User: My target is a bacteriophage CI repressor N-terminal domain-containing protein from Rhodobacterales, possibly just one domain of it, and my binder is a nanobody.

Target sequence: MTHIFHIWPKMADLAADLGLSYQTVAAWKRRGRIPAEYDLSLIEAANRKGCSLTLDVLAHARAVRKRSPEDAA

Starting nanobody: EVQLVESGGRLVRTGGSLRLSCAASGFTIRFSIMGWFRQAPGKEREVVAAIGPSSGNEWHADFVKGRFTISRDNAKNTVYLQMNSLKPEDTAVYYCAAVRADKSGYFGQYWGQGTQVTVSS

Predicted structure:
């Protein structure tokens, strides 16, 4: 999930972009895991920032679990 | 009002095929990311397939590789999931989802009610 947190270094900005509470989004960062139900919203929000995010990246990060996730900023 | 209505879920035998439909109303799917998710009892919801706006870039999860195909018909405002070579582990409620961006920058993610797919031995 490191790629996601490079697109949104501040969890308050991610929360605002998704229309969710800060507490919800901050918990994702603490756990290093985002529920899959938000994947489409994350992709659209990244596109609006001019950043690339794909379902492959999200699926890979989830499949790796707690290994060293790599990303391209 | 935005609505997504799934249909086509039923009981089928292992190795069988189904096509799920998701009829959208209150918005045009042409400008939305559309997706299929599934949730089995006691499990977290997972993304099965997705299709992007206009250009229609398709994505399928590895666990359905070569077996499921997402598609859409913009004229009917409907998204499909063709499911082949079904296995008992595909048993789940399947949900259609849409992410719509309007011109004000507001996001909405919408869900259908779900359609039950049961695959028997």
């Amino acid at each position: 999930m490191t790629h996601i947190f490079h697109i949104w270094p501040k969890m308050a900005d991610l929360a605002a972009d998704l229309g969710l509470s800060y507490q919800t989004v901050a918990a994702w960062k603490r756990r290093g895991r985002i529920p899959a139900e938000y994947d489409l919203s994350l992709i659209e929000a990244a596109n609006r920032k001019g950043c690339s995010l794909t379902l492959d990246v999200l699926a890979h990060a989830r499949a790796v679990r707690k290994r060293s996730p790599e990303d391209a900023a | 009002e935005v609505q997504l209505v799934e249909s086509g879920g039923r009981l089928v035998r292992t190795g069988g095929s189904l096509r799920l439909s998701c009829a959208a109303s209150g918005f045009t799917i042409r400008f939305s990311i559309m997706g299929w998710f599934r949730q089995a009892p006691g499990k977290e919801r997972e993304v099965v397939a997705a299709i992007g706006p206009s250009s229609g870039n398709e994505w399928h999860a590895d666990f359905v590789k070569g077996r499921f195909t997402i598609s859409r018909d913009n004229a009917k405002n409907t998204v499909y999931l063709q499911m082949n070579s079904l296995k008992p582990e595909d048993t789940a409620v399947y949900y259609c989802a849409a992410v719509r961006a309007d011109k004000s920058g507001y996001f909405g993610q919408y869900w259908g009610q779900g359609t039950q797919v049961t695959v028997s031995s």

Where does the nanobody sit?

Expert: On a mostly helical site, where target L40 lies beside the polar S41 and the charged E37, E44 and R48. Numbering runs sequentially along each chain, not by an antibody scheme.

The binder's I33 in CDR1, F37 in the framework and V99 in CDR3 gather around target L40. In CDR2, W59 rests on target L55 and hydrogen-bonds to D56. In CDR3, F107 lies against target D17, E44 and R48, while Q109 hydrogen-bonds to target S41 and the E37 backbone. However plausible, all the structures and binding effects here are computed, not measured.

User: Take that design as the baseline. Is F107→L affinity-enhancing, affinity-reducing or affinity-neutral?

Expert: Affinity-neutral, by prediction, so the baseline stays. Leucine keeps the ring's contacts with target E44 and R48 and trades D17 for A45, while the binder's Y106 picks up target A16. A fairly large aliphatic side chain seems able to cover this patch about as well as an aromatic one.

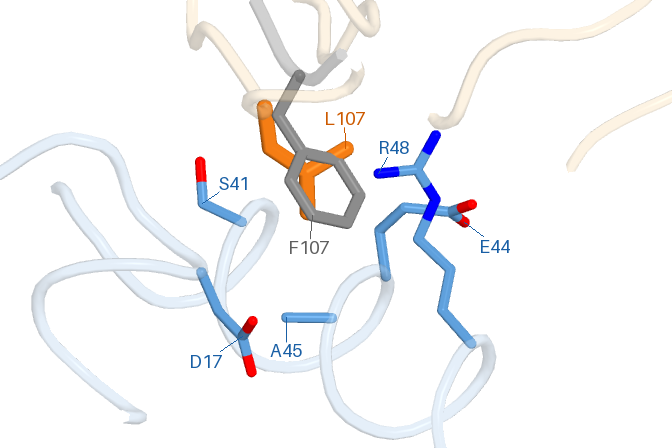
F107→L, with the old side chain in gray, the new one in orange and target D17, S41, E44, A45 and R48 in blue. Each close-up shows one of several predicted models, with close polar atoms joined by dashes; the text counts only contacts that most of the models share.

User: Might the I33→L/Y106→R variant be expected to bind more poorly?

Expert: No, it is predicted to bind better, and it becomes the baseline. Leucine keeps isoleucine's hold on target L40 and E44 and also reaches I43, perhaps because it branches farther from the backbone. In CDR3, Y106 only grazes target R48, whereas arginine settles against the target's loop at G19.

Two hydrogen bonds also appear, from the binder's F107 backbone to that of target D17, and from binder Q109 to the target's L40 backbone. Neither edit can be credited separately.

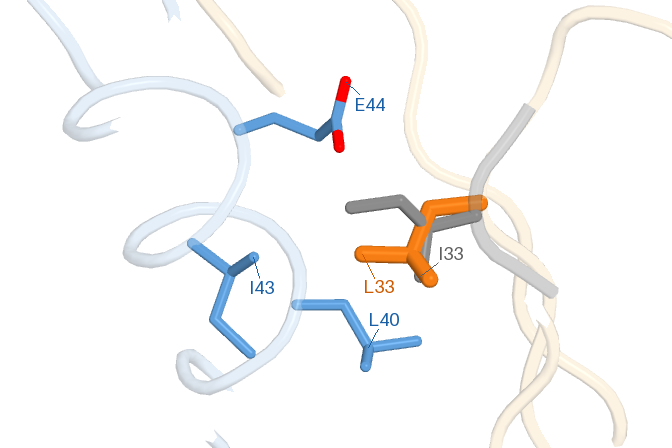
I33→L beside target L40, I43 and E44.

User: Imagine a version differing from the baseline only by G35→A/G105→Q/R106→G/G108→Q. How would its affinity compare?

Expert: Predicted affinity is lower, so these edits are dropped. Alanine in CDR1 firms up a faint contact with target L40. In CDR3, however, Q105 loses glycine's backbone hydrogen bond to target R48, G106 gives up the packing against target G19, and Q108 only brushes the surface. Moving glycines around may reshape the loop, though no single edit can be blamed.

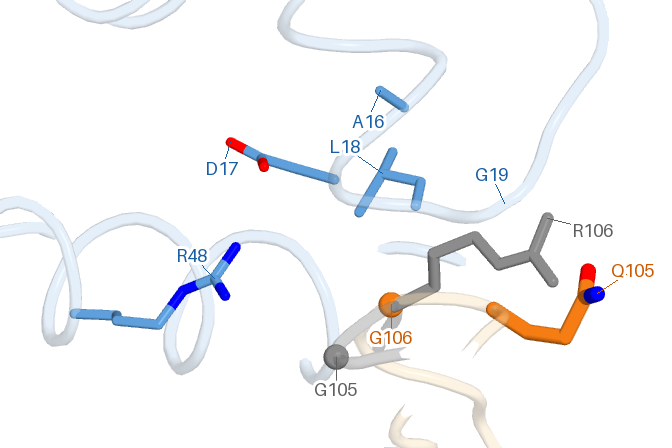
R106→G and G105→Q with target A16, D17, L18, G19 and R48.

User: How would you categorise the effect of W59→M on affinity?

Expert: Strongly affinity-reducing in the prediction, so W59 stays. Tryptophan lies against target L55 and D56 and hydrogen-bonds to D56, while methionine retains only L55. This spot probably suits a broad ring with a hydrogen-bond donor, and methionine offers neither.

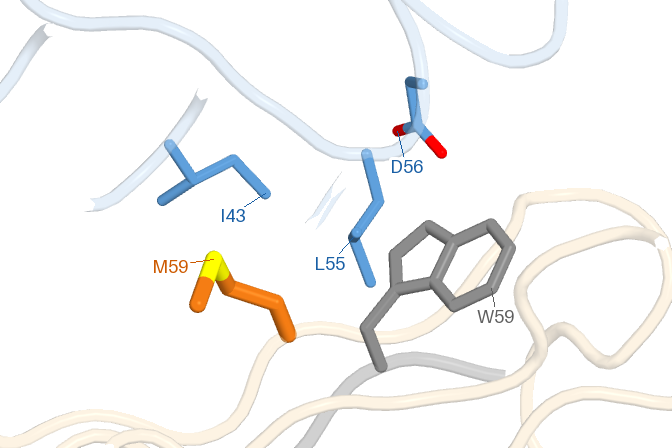
W59→M near target I43, L55 and D56.

User: Would you expect weaker binding from G105→Q/R106→W?

Expert: Yes, poorer binding is expected, and the baseline holds. Tryptophan leaves arginine's place by target G19 for S41, E44 and R48. Meanwhile, the backbone hydrogen bonds from binder position 105 to target R48 and from binder F107 to target D17 disappear, and the binder's L33 and V99 each lose some packing. The new ring may gain its contacts at its neighbours' expense.

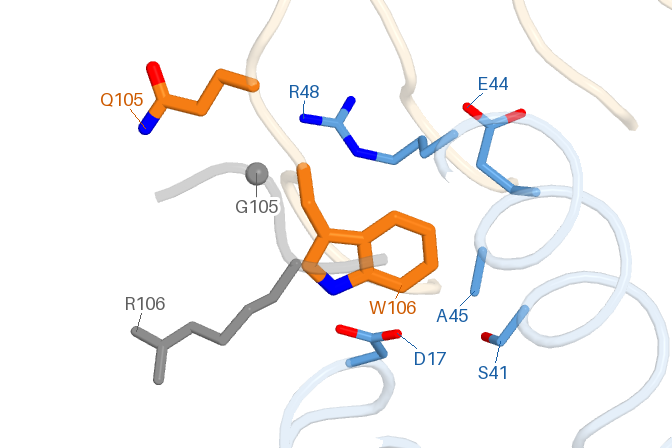
R106→W and G105→Q with target D17, S41, E44, A45 and R48, the old binder overlaid on the new pose.

User: Suppose the only edit is F107→A. How does affinity compare?

Expert: It is computed to be lower, so the baseline keeps F107. Alanine preserves the backbone hydrogen bond to target D17 and touches S41, E44 and A45, but cannot reach R48. The binder's L33, R106 and Q109 each lose a contact too. Since leucine reaches target R48 and is tolerated in the starting design, covering that arginine's long side chain seems to matter.

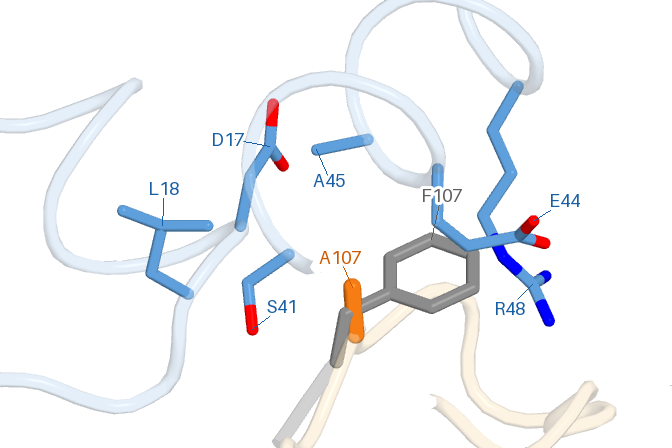
F107→A among target D17, L18, S41, E44, A45 and R48.

User: Does V99→I enhance affinity, reduce it or leave it alone?

Expert: It sharply reduces predicted affinity and is not kept. Isoleucine touches target L40, S41 and E44 just as valine does, so its own contacts do not explain the drop. Elsewhere, binder L33 loses target E44, binder R106 loses target G19, and the backbone bond to target D17 goes. One extra methylene may be enough to crowd this central position.

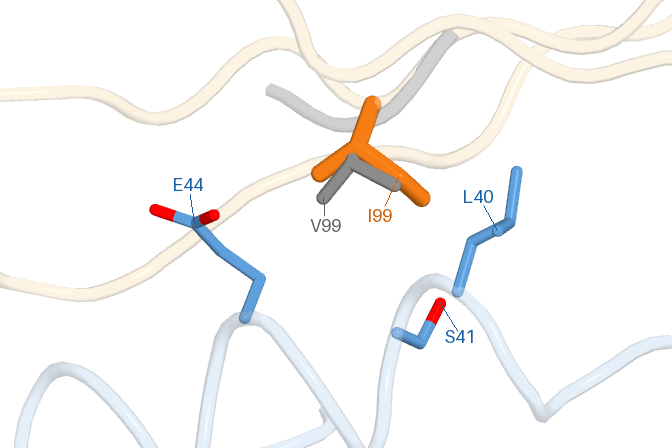
V99→I against target L40, S41 and E44.

User: Might Q109→P bind the target more poorly?

Expert: Yes, weaker binding is predicted, and the baseline is unchanged. Glutamine hydrogen-bonds to the target backbone at E37, L40 and S41, whereas proline merely skims E37 and S41. Proline is short, donates no hydrogen bond and constrains the loop. A new bond from the binder's F107 backbone to target S41 apparently cannot compensate.

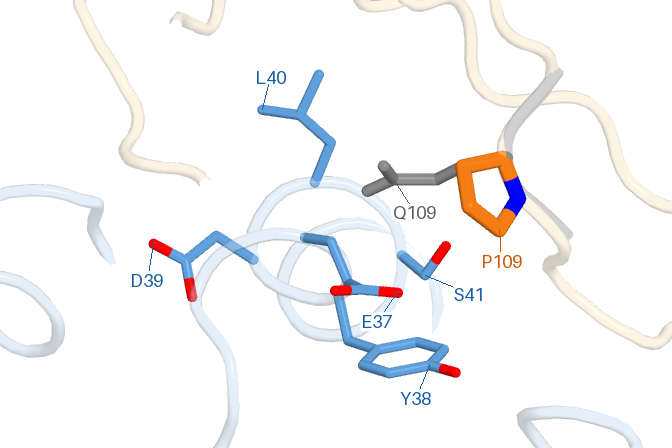
Q109→P alongside target E37, Y38, D39, L40 and S41.

User: Picture the baseline with L33→H/W59→R/V99→R/Q109→L. Where would its affinity stand?

Expert: Far lower, by prediction, so the variant is set aside. It has no reliable modelled placement, leaving its contacts unknown. Plausibly, polar and charged groups are poor replacements for the side chains covering target L40, I43 and L55, and leucine cannot reproduce glutamine's side-chain hydrogen bonds.

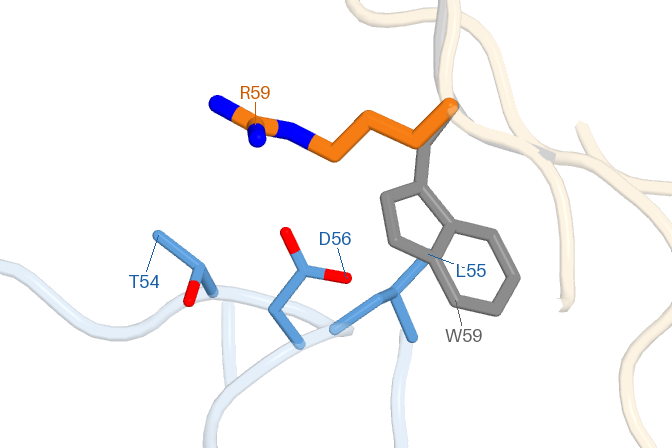
W59→R near target T54, L55 and D56, the variant overlaid on the earlier design's pose.

User: Which category does Q109→R fall into?

Expert: Affinity-enhancing, as modelled, and it joins the baseline. Arginine gives up glutamine's bonds to the target's E37 and L40 backbone, but hydrogen-bonds to target S41 and the L18 backbone and lies against Y38 and S41. Its length likely helps it span these two parts of the target.

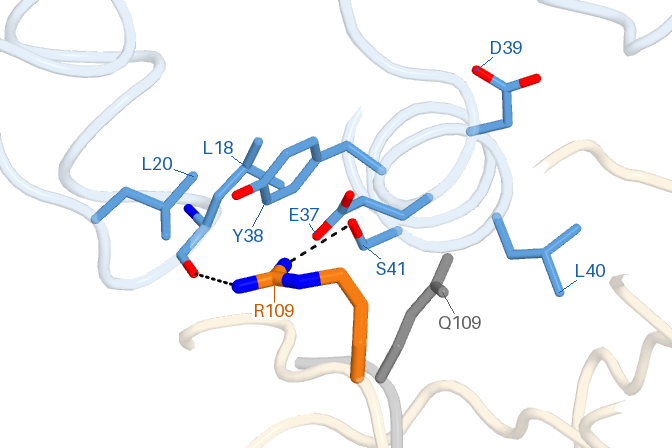
Q109→R with target L18, L20, E37, Y38, D39, L40 and S41.

User: Is poorer binding expected from L33→D/R106→I?

Expert: Yes, far poorer binding is expected, and neither edit is kept. The variant cannot be placed on the target with confidence, so any explanation is tentative. Aspartate would put a negative charge where leucine meets the target's hydrophobic L40 and I43 and its acidic E44. Replacing the arginine that rests on target G19 may also contribute.

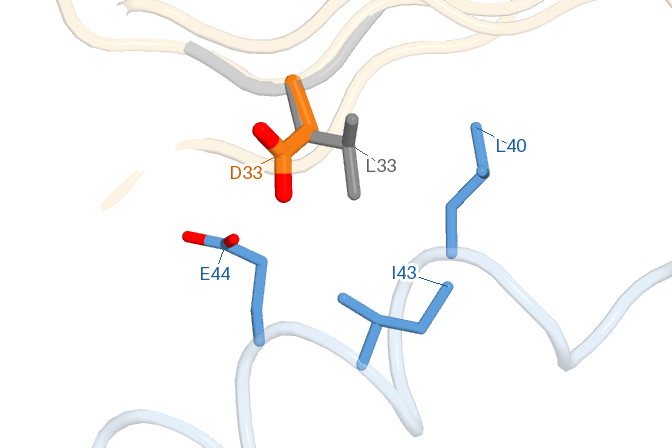
L33→D beside target L40, I43 and E44, the variant superimposed on the earlier design's pose.

User: Imagine L33→K/W59→H/F107→Y/R109→S. How would it compare with the baseline?

Expert: Its predicted affinity is much lower, so the baseline stands. Again there is no trustworthy pose to read contacts from. Lysine would bring charge toward target L40 and I43, histidine offers target L55 less surface, and serine lacks arginine's reach toward target Y38. The effect of tyrosine's added hydroxyl cannot be separated from these.

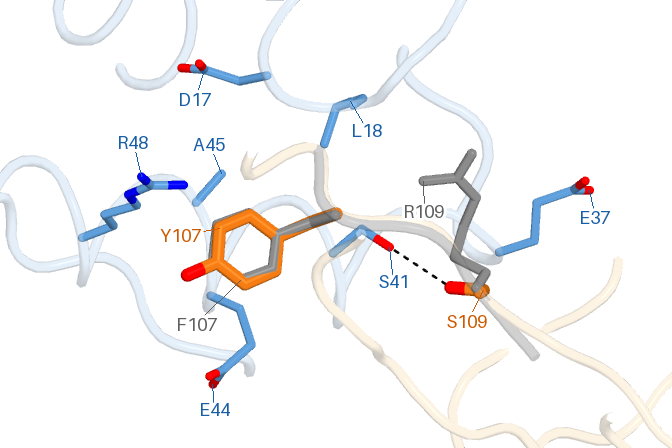
F107→Y and R109→S with target D17, L18, E37, S41, E44, A45 and R48.

User: Categorise I29→V/A101→F/F107→A/G108→V: enhancing, reducing or neutral?

Expert: Affinity-enhancing in the prediction, and all four edits enter the baseline. In CDR3, A101 has no lasting contact, but F101 covers target E44, A45 and R48, the patch that F107 vacates. The binder's A107 keeps the backbone bond to target D17 and touches S41. Binder R109 swaps its hydrogen bonds to target L18 and S41 for a backbone hydrogen bond and a salt bridge with target E37.

Binder positions 29 and 108 make no steady contact before or after. Because F107→A alone is unfavourable, the likely reading is that the new ring takes over the old one's job.

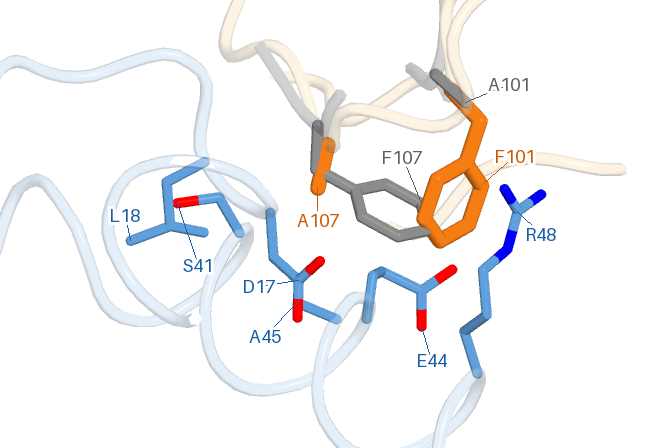
F107→A and A101→F with target D17, L18, S41, E44, A45 and R48.

User: Might R109→M weaken binding?

Expert: No, binding is predicted to be similar, and the baseline keeps R109. Methionine loses the salt bridge and hydrogen bond to target E37 and lies against L40 and S41 instead of Y38 and S41. The binder's W59 and A107 gain contacts with target A59 and A45, respectively. The charge therefore seems dispensable if a long, flexible side chain still packs here.

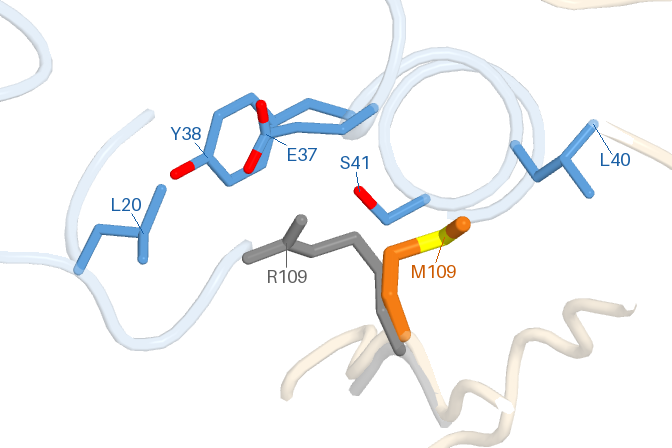
R109→M near target L20, E37, Y38, L40 and S41.

User: If a variant differs only by F101→S, how does its affinity compare?

Expert: Modelled affinity is lower, so F101 stays. Serine hydrogen-bonds to target E44 and still touches R48, but lacks the ring's broad coverage of E44, A45 and R48. Binder A107 picks up part of that patch, while binder L33 loses target E44. This single edit suggests that a broad nonpolar surface is worth more here than a hydrogen bond, since even charged side chains have hydrocarbon stems to pack against.

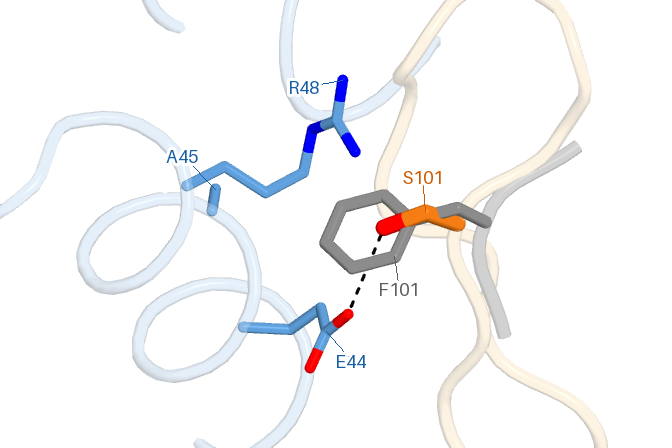
F101→S facing target E44, A45 and R48.

User: How would you classify F101→H/R109→H?

Expert: As strongly affinity-reducing, by prediction, leaving the baseline as it is. Binder H101 hydrogen-bonds to target E44 and R48 but loses A45. Binder H109 bonds to the target backbone at E37 and S41, without arginine's salt bridge or its contact with target Y38. Binder L33 again loses target E44. Polar rings may not repay the cost of shedding water here, though each edit's share is unknown.

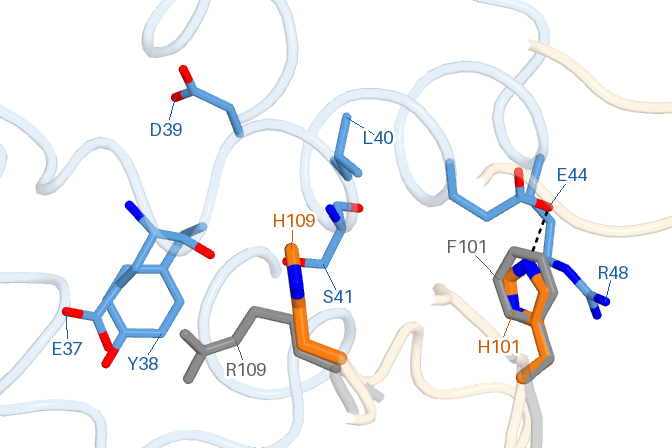
R109→H and F101→H with target E37, Y38, D39, L40, S41, E44 and R48.

User: Which design comes out best overall?

Expert: The one carrying I29→V/I33→L/A101→F/Y106→R/F107→A/G108→V/Q109→R. It is predicted to bind far better than the starting nanobody, and its interface is modelled with confidence.

Final sequence: EVQLVESGGRLVRTGGSLRLSCAASGFTVRFSLMGWFRQAPGKEREVVAAIGPSSGNEWHADFVKGRFTISRDNAKNTVYLQMNSLKPEDTAVYYCAAVRFDKSGRAVRYWGQGTQVTVSS

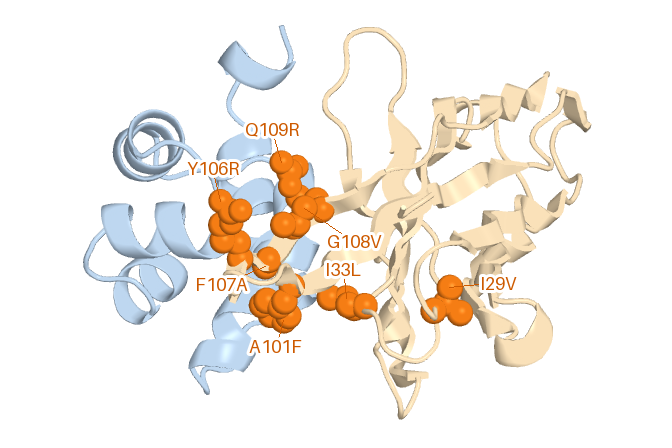
The whole final complex, with the target in pale blue, the binder in pale orange and side chains that differ from the start as orange spheres.

User: What does this target want from a binder?

Expert: The predictions favor a closely fitted hydrophobic centre around target L40, built from the binder's L33, F37 and V99, with tryptophan at binder position 59 to cover target L55 and bond to D56. They also favor a large nonpolar side chain over target E44, A45 and R48, supplied from binder position 101 or 107, and a long, flexible one such as arginine or methionine at 109.

Around these, the backbones of binder G105 and A107 bond to target R48 and D17, and binder R106 rests on target G19. The framework contributes too, with the binder's own E44 forming a salt bridge to target R33 and its W111 lying against target E37.

The predictions argue against extra bulk at binder position 99, proline at 109, and trading the nonpolar cover over target R48 for a small or polar side chain. Charge at binder position 33 and replacing G105 also look unfavourable, though that evidence comes only from variants with several edits.